Mutations in a minibinder for quinol monooxygenase YgiN

The target is quinol monooxygenase YgiN from Allokutzneria.

Target sequence: MILEVAEILVQPGEEEEFEAAYRVAVTHLLGSAGCHSARLTRGVENPSRFVLFVEWESVQAHTEGFRNSPAFTRWREGIGRFLVGTPRVEHFVPAGE

Starting binder sequence: SRRRRRLLRRLRRMIRRVRRFIRYIEQMLAQAQAAQRNSSENGEDGSFEEQEQQAAEIAQLQRHLRRARRKLRRLQRLYRRLRRQA

Structure prediction before any mutation:
Amino acid sequence: MILEVAEILVQPGEEEEFEAAYRVAVTHLLGSAGCHSARLTRGVENPSRFVLFVEWESVQAHTEGFRNSPAFTRWREGIGRFLVGTPRVEHFVPAGE
Amino acid sequence: SRRRRRLLRRLRRMIRRVRRFIRYIEQMLAQAQAAQRNSSENGEDGSFEEQEQQAAEIAQLQRHLRRARRKLRRLQRLYRRLRRQA
Repeated sequence: MILEVAEILVQPGEEEEFEAAYRVAVTHLLGSAGCHSARLTRGVENPSRFVLFVEWESVQAHTEGFRNSPAFTRWREGIGRFLVGTPRVEHFVPAGE
Repeated sequence: SRRRRRLLRRLRRMIRRVRRFIRYIEQMLAQAQAAQRNSSENGEDGSFEEQEQQAAEIAQLQRHLRRARRKLRRLQRLYRRLRRQA
């Protein structure tokens, strides 16, 4: 199991619209092979900053499988307009329980 | 009135947030443009995909900066209007 952590910045004042768009678009992410879960979180200190947590079977399921699929196209069509800059993306393995 | 004071405080907070956002985007844009210049000046072309990605990010940041600057102007006009109605 791999945890994707994606930092997303949106325009101040567009946060709720982004959240609504995410709720629709996330079905494409969750439907992708090897995706196990997705959770969007919103910053308390900066409400325009979000962190998206996605569980993947492998890094390749995300970076090669999803990114090269029609699901990715649908995902970016749904939320791409909100993204300021390039989301910072990193992958983690579980380190403790 | 108490309602008007609450609206003015909300507007000041949003104006402050938008100003910080603009400064942040300006820094991101300056860094992206500097990186683009360094790649070009050194004769070290990154892959074609890397150059396209740099250009797309710069264009996207420029679009967001223009949108944020328009938003700031609208908020400042609204703030001034509400303040004058006292």

Every structure here is modeled, and every statement about binding is a prediction computed from those models, not a measurement.

1. What verdict would you give R17N with Q60N for binding the target? Prediction: Favorable; binding goes up. In the binder's first helix, Arg17 packed on target Pro12, formed a salt bridge with Glu15 and hydrogen-bonded to Ser48; Asn17 rests against target Pro47 instead. In the second helix, Asn60 keeps Gln60's hydrogen bonds to the target backbone at Leu83 and Gly85 but gives up its packing on Val84 and Gly85. Binder Val18 newly meets target Pro12, and binder Arg20 reaches target Glu45 and Asn46, while binder His64 loses target Leu83. The shorter side chains may let the helices settle differently, though neither mutation can be credited alone. This candidate becomes the baseline.

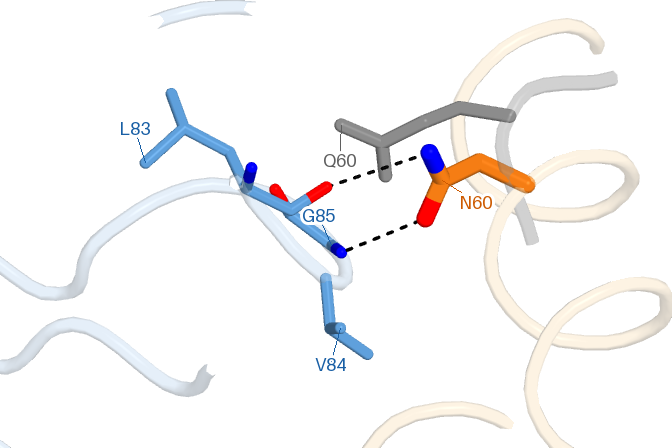
Q60N beside target Leu83, Val84 and Gly85, with the old side chain in gray, the new one in orange and target residues in blue. The close-ups each come from a single predicted structure, whose polar contacts are dashed; the text follows the consensus of the predictions, so the two can differ.

2. Does V18T compromise binding relative to the baseline? Prediction: Yes, it compromises it. Binder Val18, in the first helix, packs on target Pro12, whereas threonine only grazes it. The two side chains are similar in size, but threonine replaces a methyl with a hydroxyl, probably a poorer partner for the nonpolar proline ring. Val18 stays.

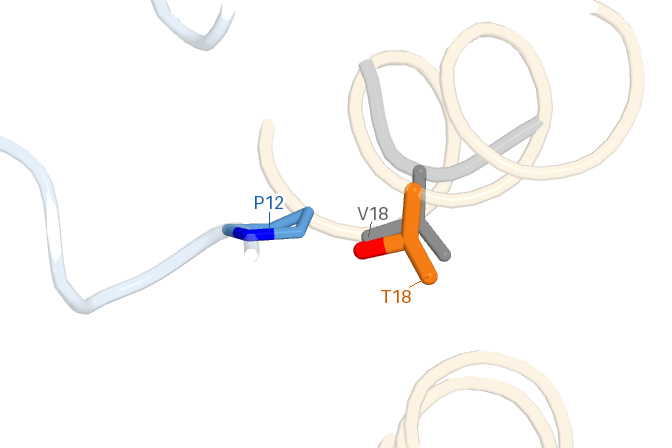
V18T beside target Pro12.

3. How does the variant with F21L, Y24F, L61I and A68R bind compared with the baseline? Prediction: It binds far more weakly. The model cannot place it reliably, so only the old contacts are known. Binder Phe21 covered target Leu9 through Pro12 and Val84, while binder Tyr24 hydrogen-bonded to target Glu7 and packed on Glu7, Leu9 and Arg49. On the second helix, Leu61 lay against target Val84 and Gly85, and Ala68 brushed target Gln11. Losing Phe21's broad ring is a plausible cause, but any of the mutations could contribute. None is kept.

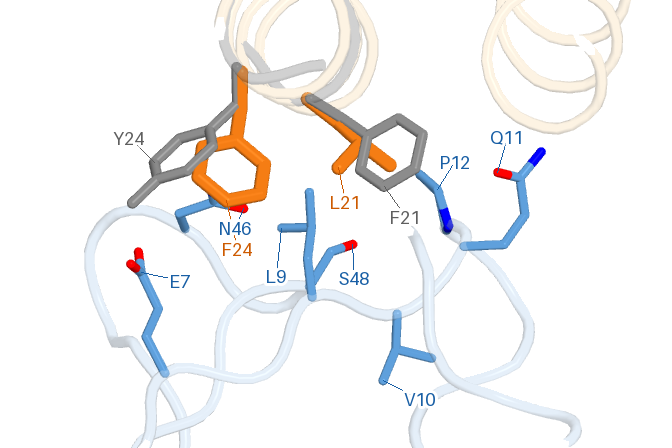
Y24F and F21L, laid onto the baseline pose, near target Glu7, Leu9, Val10, Gln11 and Pro12.

4. What is your verdict on R10K, R12A, Y24I and Q51K together? Prediction: Favorable; binding increases. Binder positions 10, 12 and 51 have no lasting contact with the target before or after. Ile24, in the first helix, gives up tyrosine's hydrogen bond to target Glu7 and its packing on Glu7, Leu9 and Arg49, and only skims Leu9 and Asn46. The contacts do not explain the gain, though they suggest the tyrosine is dispensable. All four mutations enter the baseline.

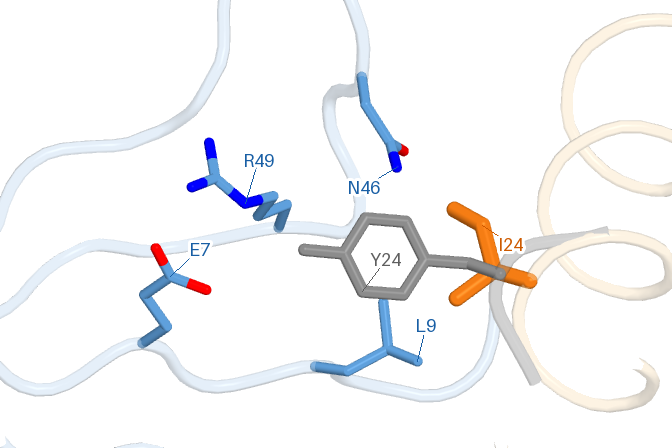
Y24I near target Glu7, Leu9, Asn46 and Arg49.

5. Do V18T and R20Q together compromise binding? Prediction: Yes, binding is weaker than the baseline's. Binder Thr18 again makes only glancing contact with target Pro12. Gln20, also in the first helix, still packs on target Asn46 but lacks arginine's hydrogen bond to the Glu45 backbone. Since V18T was unfavorable alone, it may account for this loss too. The baseline is unchanged.

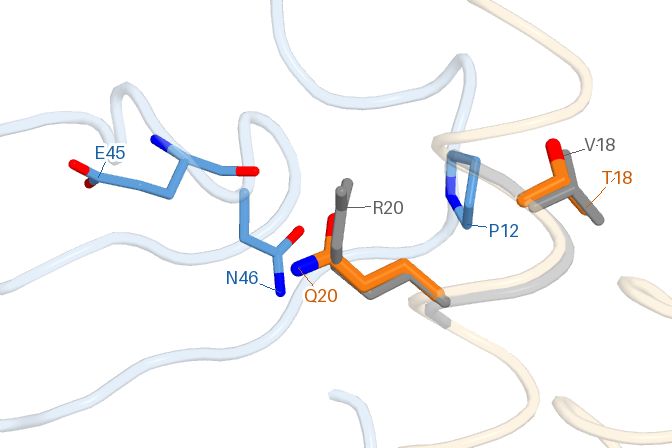
R20Q and V18T with target Pro12, Glu45 and Asn46.

6. Describe how the N60I variant binds compared with the baseline. Prediction: It binds far more weakly, with no dependable position on the target. Binder Asn60 hydrogen-bonds to the backbone of target Leu83 and Gly85, as glutamine did before it. Isoleucine's branched hydrocarbon cannot do this and may leave those backbone groups covered but unpaired. As the only mutation here, it shows how sensitive this site is. Asn60 stays.

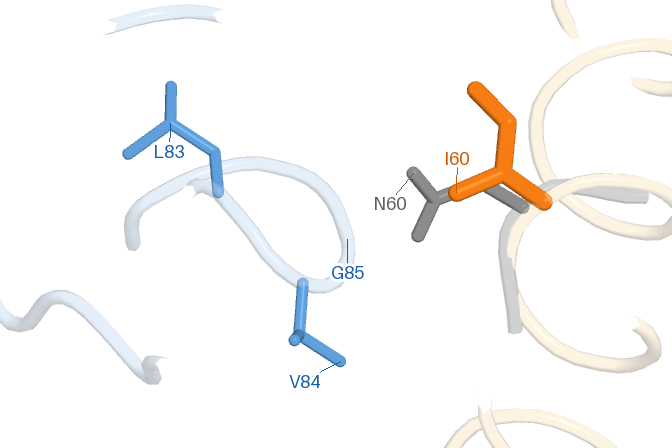
N60I beside target Leu83, Val84 and Gly85.

7. How would you judge M28L, N60Y, A68L and K71W for binding? Prediction: Strongly unfavorable; binding drops sharply. No trustworthy complex emerges. Binder Met28 only skirted target Leu9, Val84 and Gly85, and binder Ala68 only brushed target Gln11. Binder Asn60 and Lys71, however, hydrogen-bonded to the target backbone, Lys71 at Pro12. Bulky aromatic rings are unlikely to reproduce those bonds, and the loss of Asn60 is a natural suspect after candidate 6, although it is not isolated here. The set is dropped.

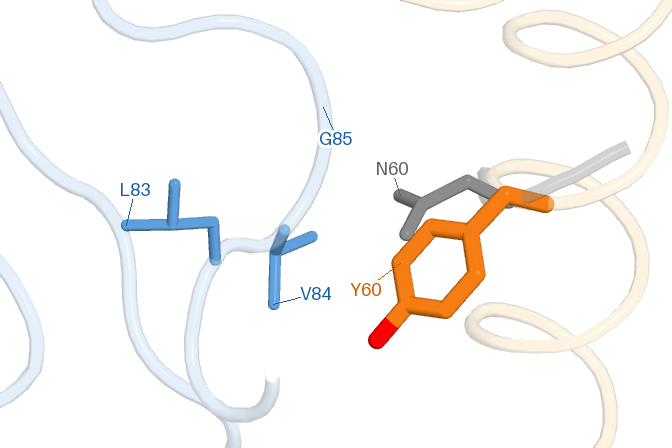
N60Y, laid onto the baseline pose, beside target Leu83, Val84 and Gly85.

8. Does the combination F21D, I24L, R67Y and K71E compromise binding? Prediction: Yes, severely, and the binder's placement becomes uncertain. Aspartate puts a charge where binder Phe21 lay on a largely nonpolar patch. Tyrosine cannot replace the salt bridge from binder Arg67, in the second helix, to target Glu14, and glutamate cannot donate Lys71's hydrogen bond to the target Pro12 backbone. I24L alters only a light contact. Several of these changes could be harmful, and none is carried forward.

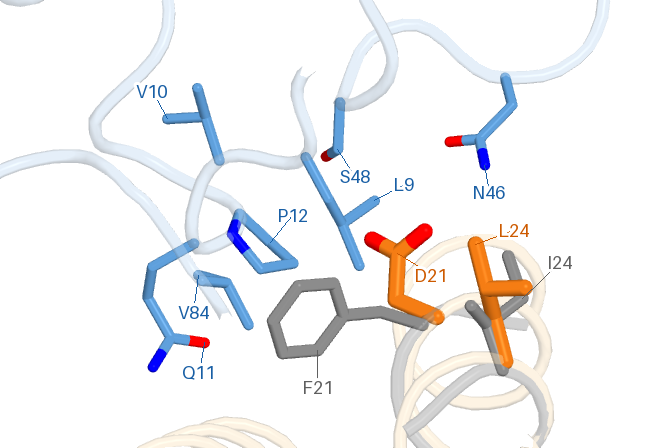
F21D and I24L, laid onto the baseline pose, near target Leu9, Gln11, Pro12, Asn46 and Val84.

9. How does R20Q alone bind compared with the baseline? Prediction: It binds about as well. Binder Gln20 maintains the packing on target Asn46 and loses the hydrogen bond to the Glu45 backbone. That bond therefore seems to add little, which supports V18T as the source of the loss in candidate 5. The baseline retains Arg20.

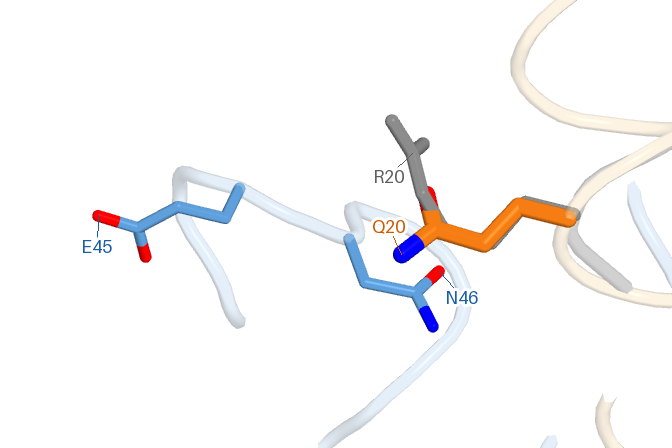
R20Q beside target Glu45 and Asn46.

10. What verdict would you give R20Q with Q76R? Prediction: Neutral; binding is essentially flat. Here binder Gln20 only grazes target Glu45 and Asn46, and position 76, late in the second helix, makes no persistent contact as either glutamine or arginine. Even a looser hold on this target loop appears tolerable. Neither mutation is adopted.

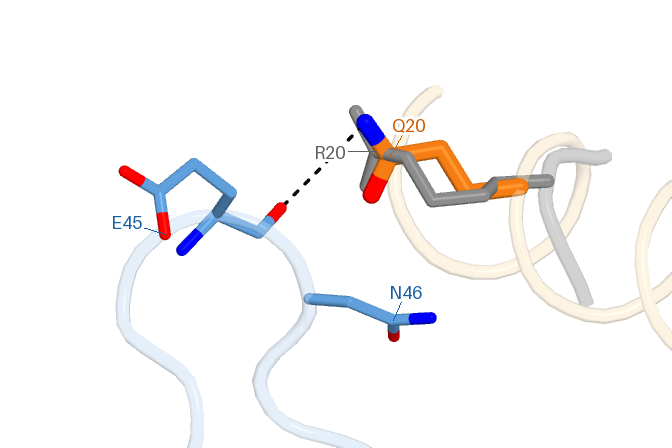
R20Q near target Glu45 and Asn46.

11. Do G43P and K71R compromise binding relative to the baseline? Prediction: No, they roughly match it. Position 43 lies in the loop joining the binder's helices, where neither glycine nor the more rigid proline engages the target. Binder Arg71 packs on target Pro12, whereas lysine hydrogen-bonded to its backbone, so one kind of contact may offset the other. The baseline stands.

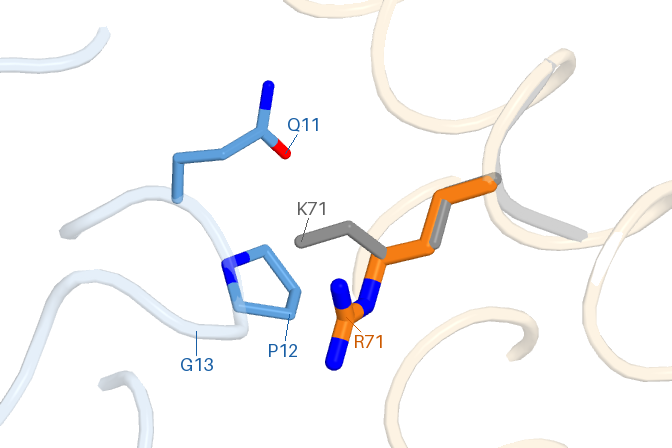
K71R beside target Gln11, Pro12 and Gly13.

12. Describe how the variant with N60L, L61F, H64S and A68S binds. Prediction: It binds far more weakly than the baseline, and its pose cannot be trusted. All four sites lie on the binder's second helix. Leu60 has no amide for the target backbone, and Phe61 adds bulk where leucine fitted against target Val84 and Gly85. Serine is probably too short to stand in for His64, which hydrogen-bonded to target Gln11 and packed on Val84. A68S changes only a marginal contact. The blame cannot be apportioned, and the set is discarded.

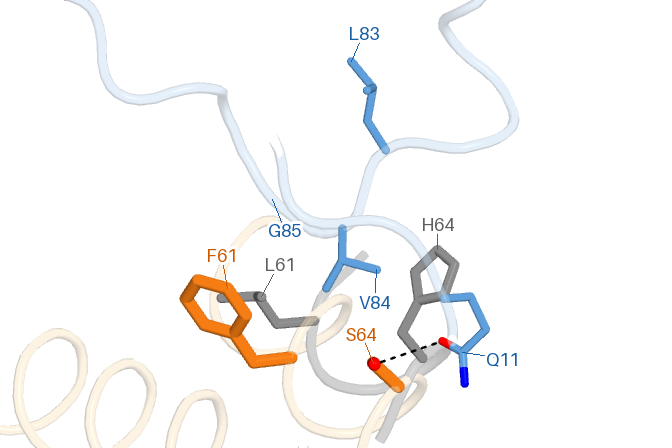
H64S and L61F with target Gln11, Leu83, Val84 and Gly85.

13. What is your verdict on R16A with R20Q? Prediction: Neutral; binding hardly moves. Binder position 16, in the first helix, has no stable target contact with either side chain. Gln20 loses the bond to target Glu45 and only brushes Asn46. Removing both positive charges at no apparent cost suggests that neither is essential. The baseline keeps both arginines.

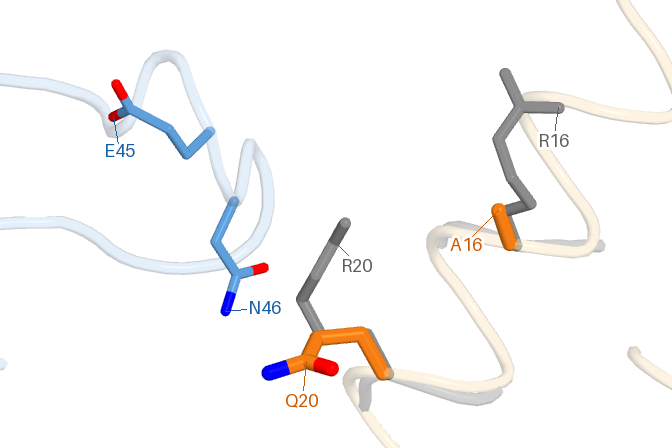
R20Q and R16A, with target Glu45 and Asn46.

14. Does K71R by itself compromise binding? Prediction: No, it is about level with the baseline. Binder Arg71 again trades lysine's backbone hydrogen bond for packing on target Pro12, and binder Leu61 loses its packing on target Val84. Either long, positively charged side chain seems to suit this spot near the target's acidic Glu14. Lys71 remains.

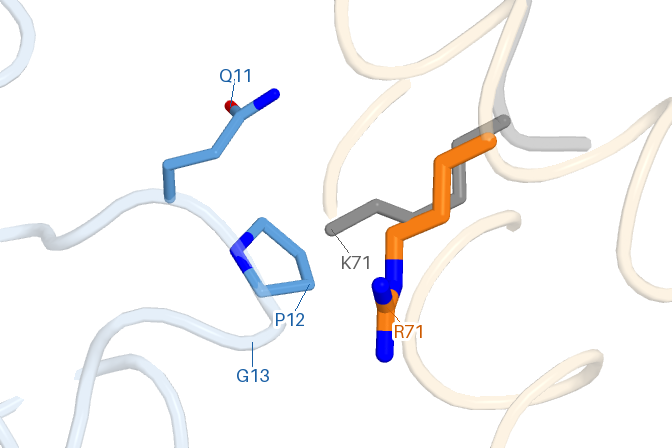
K71R near target Gln11, Pro12 and Gly13.

15. How does the variant with R20A, I24V, E57D and A68F bind compared with the baseline? Prediction: It binds far more weakly, and the model finds no convincing arrangement. Binder Glu57, in the second helix, hydrogen-bonded to target Thr86, including its backbone, and the shorter aspartate may not reach. Phe68 could crowd target Gln11, which alanine just touched. Ala20 and Val24 trim side chains near target Asn46. These possibilities cannot be separated, and no mutation is kept.

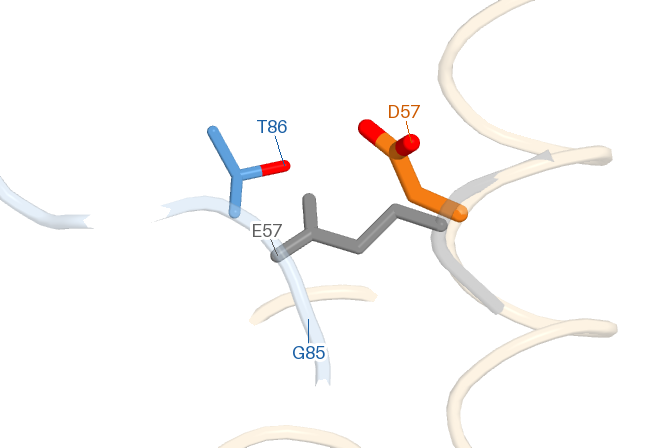
E57D, laid onto the baseline pose, beside target Gly85 and Thr86.

16. What verdict would you give I25V for binding the target? Prediction: Favorable; binding goes up. Binder Ile25, in the first helix, packed on target Val84, while valine, one carbon smaller, lightly touches both Leu9 and Val84. Lighter contact does not itself explain the gain, but a smaller nonpolar side chain may let neighboring Phe21 sit more comfortably. Val25 joins the baseline.

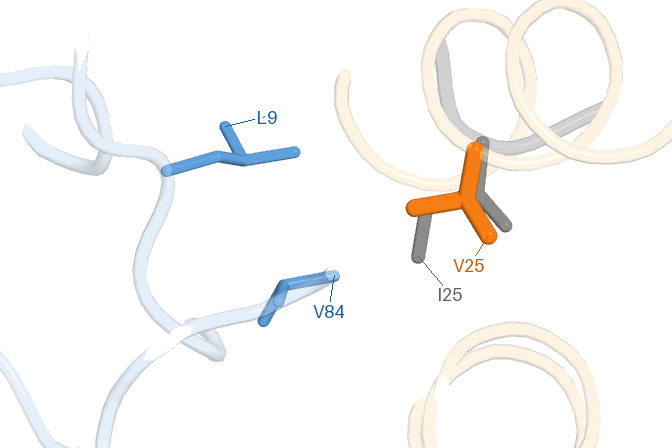
I25V beside target Leu9 and Val84.

17. Do F21M and I24T compromise binding relative to the baseline? Prediction: Yes, by a wide margin. Binder Met21 holds on to target Pro12 and Val84 but loses phenylalanine's packing on Leu9 and Gln11, while Thr24 only skims target Leu9. Binder Arg20 loses its bond to target Glu45, and Leu61 its packing on Val84. New contacts from binder Glu57 to target Gly85 and from His64 to the Leu83 backbone do not compensate. A flexible chain probably covers this patch less well than a flat ring, though I24T may share the blame. Both are rejected.

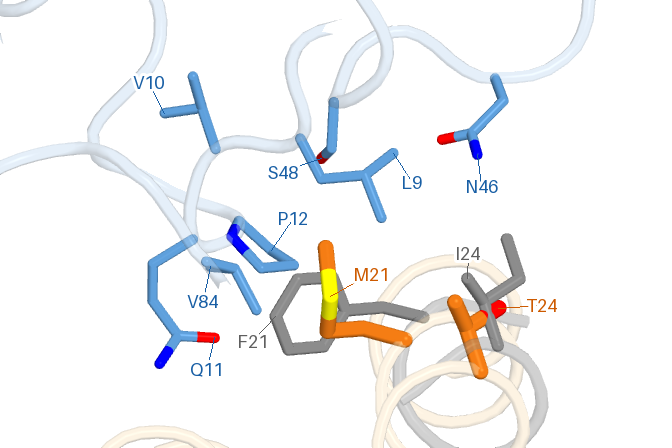
F21M and I24T near target Leu9, Gln11, Pro12, Asn46 and Val84.

18. Describe how the N38Y variant binds compared with the baseline. Prediction: It binds much as the baseline does. Binder position 38, at the end of the first helix, makes no sustained target contact as asparagine or tyrosine, so the added ring presumably has nothing to grip. Asn38 stays.

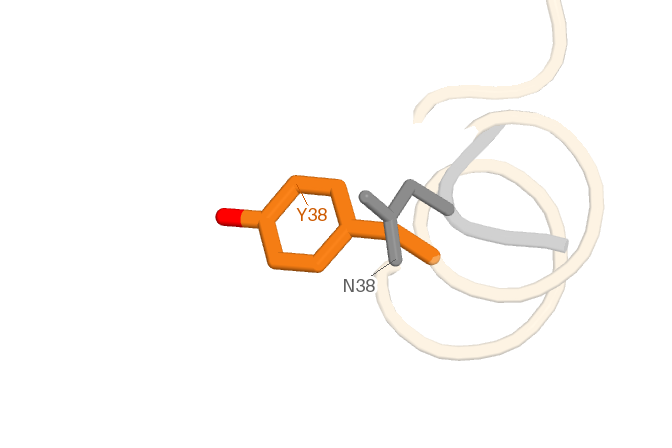
N38Y, with no target residue close enough to be drawn.

The best design is candidate 16, which carries R10K, R12A, R17N, Y24I, I25V, Q51K and Q60N. Its interface is modeled with confidence, and it is predicted to bind far better than the starting design.

Final binder sequence: SRRRRRLLRKLARMIRNVRRFIRIVEQMLAQAQAAQRNSSENGEDGSFEEKEQQAAEIANLQRHLRRARRKLRRLQRLYRRLRRQA

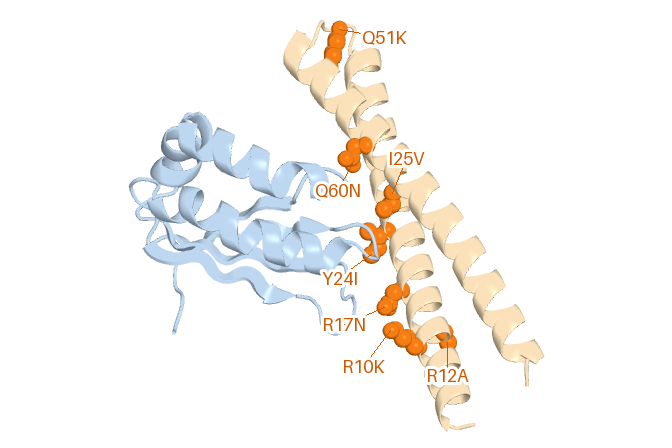
The final complex, with the target in pale blue, the binder in pale orange and side chains that differ from the start as orange spheres.

The predictions favor a nonpolar center on the binder's first helix, with Phe21 spread over target Leu9, Gln11, Pro12 and Val84, and Val18 against Pro12. Beside it, valine is preferred to isoleucine at position 25, and position 24 does not appear to need an aromatic ring.

On the second helix, the favored design has a small amide, Asn60, bonding to the target backbone at Leu83 and Gly85. Binder Glu57 bonds to target Thr86, Leu61 packs on Val84 and Gly85, His64 engages Gln11 and Val84, and Arg67 pairs with Glu14, although none of these was varied alone. Binder position 71 accepts lysine or arginine next to target Pro12, and position 20 accepts arginine or glutamine next to Asn46.

The clearest things to avoid are isoleucine at position 60 and threonine at position 18, each unfavorable by itself. Every candidate that replaced Phe21 or Ala68, or put another hydrophobic residue at position 60, is also predicted to bind far more weakly, but always with other mutations present.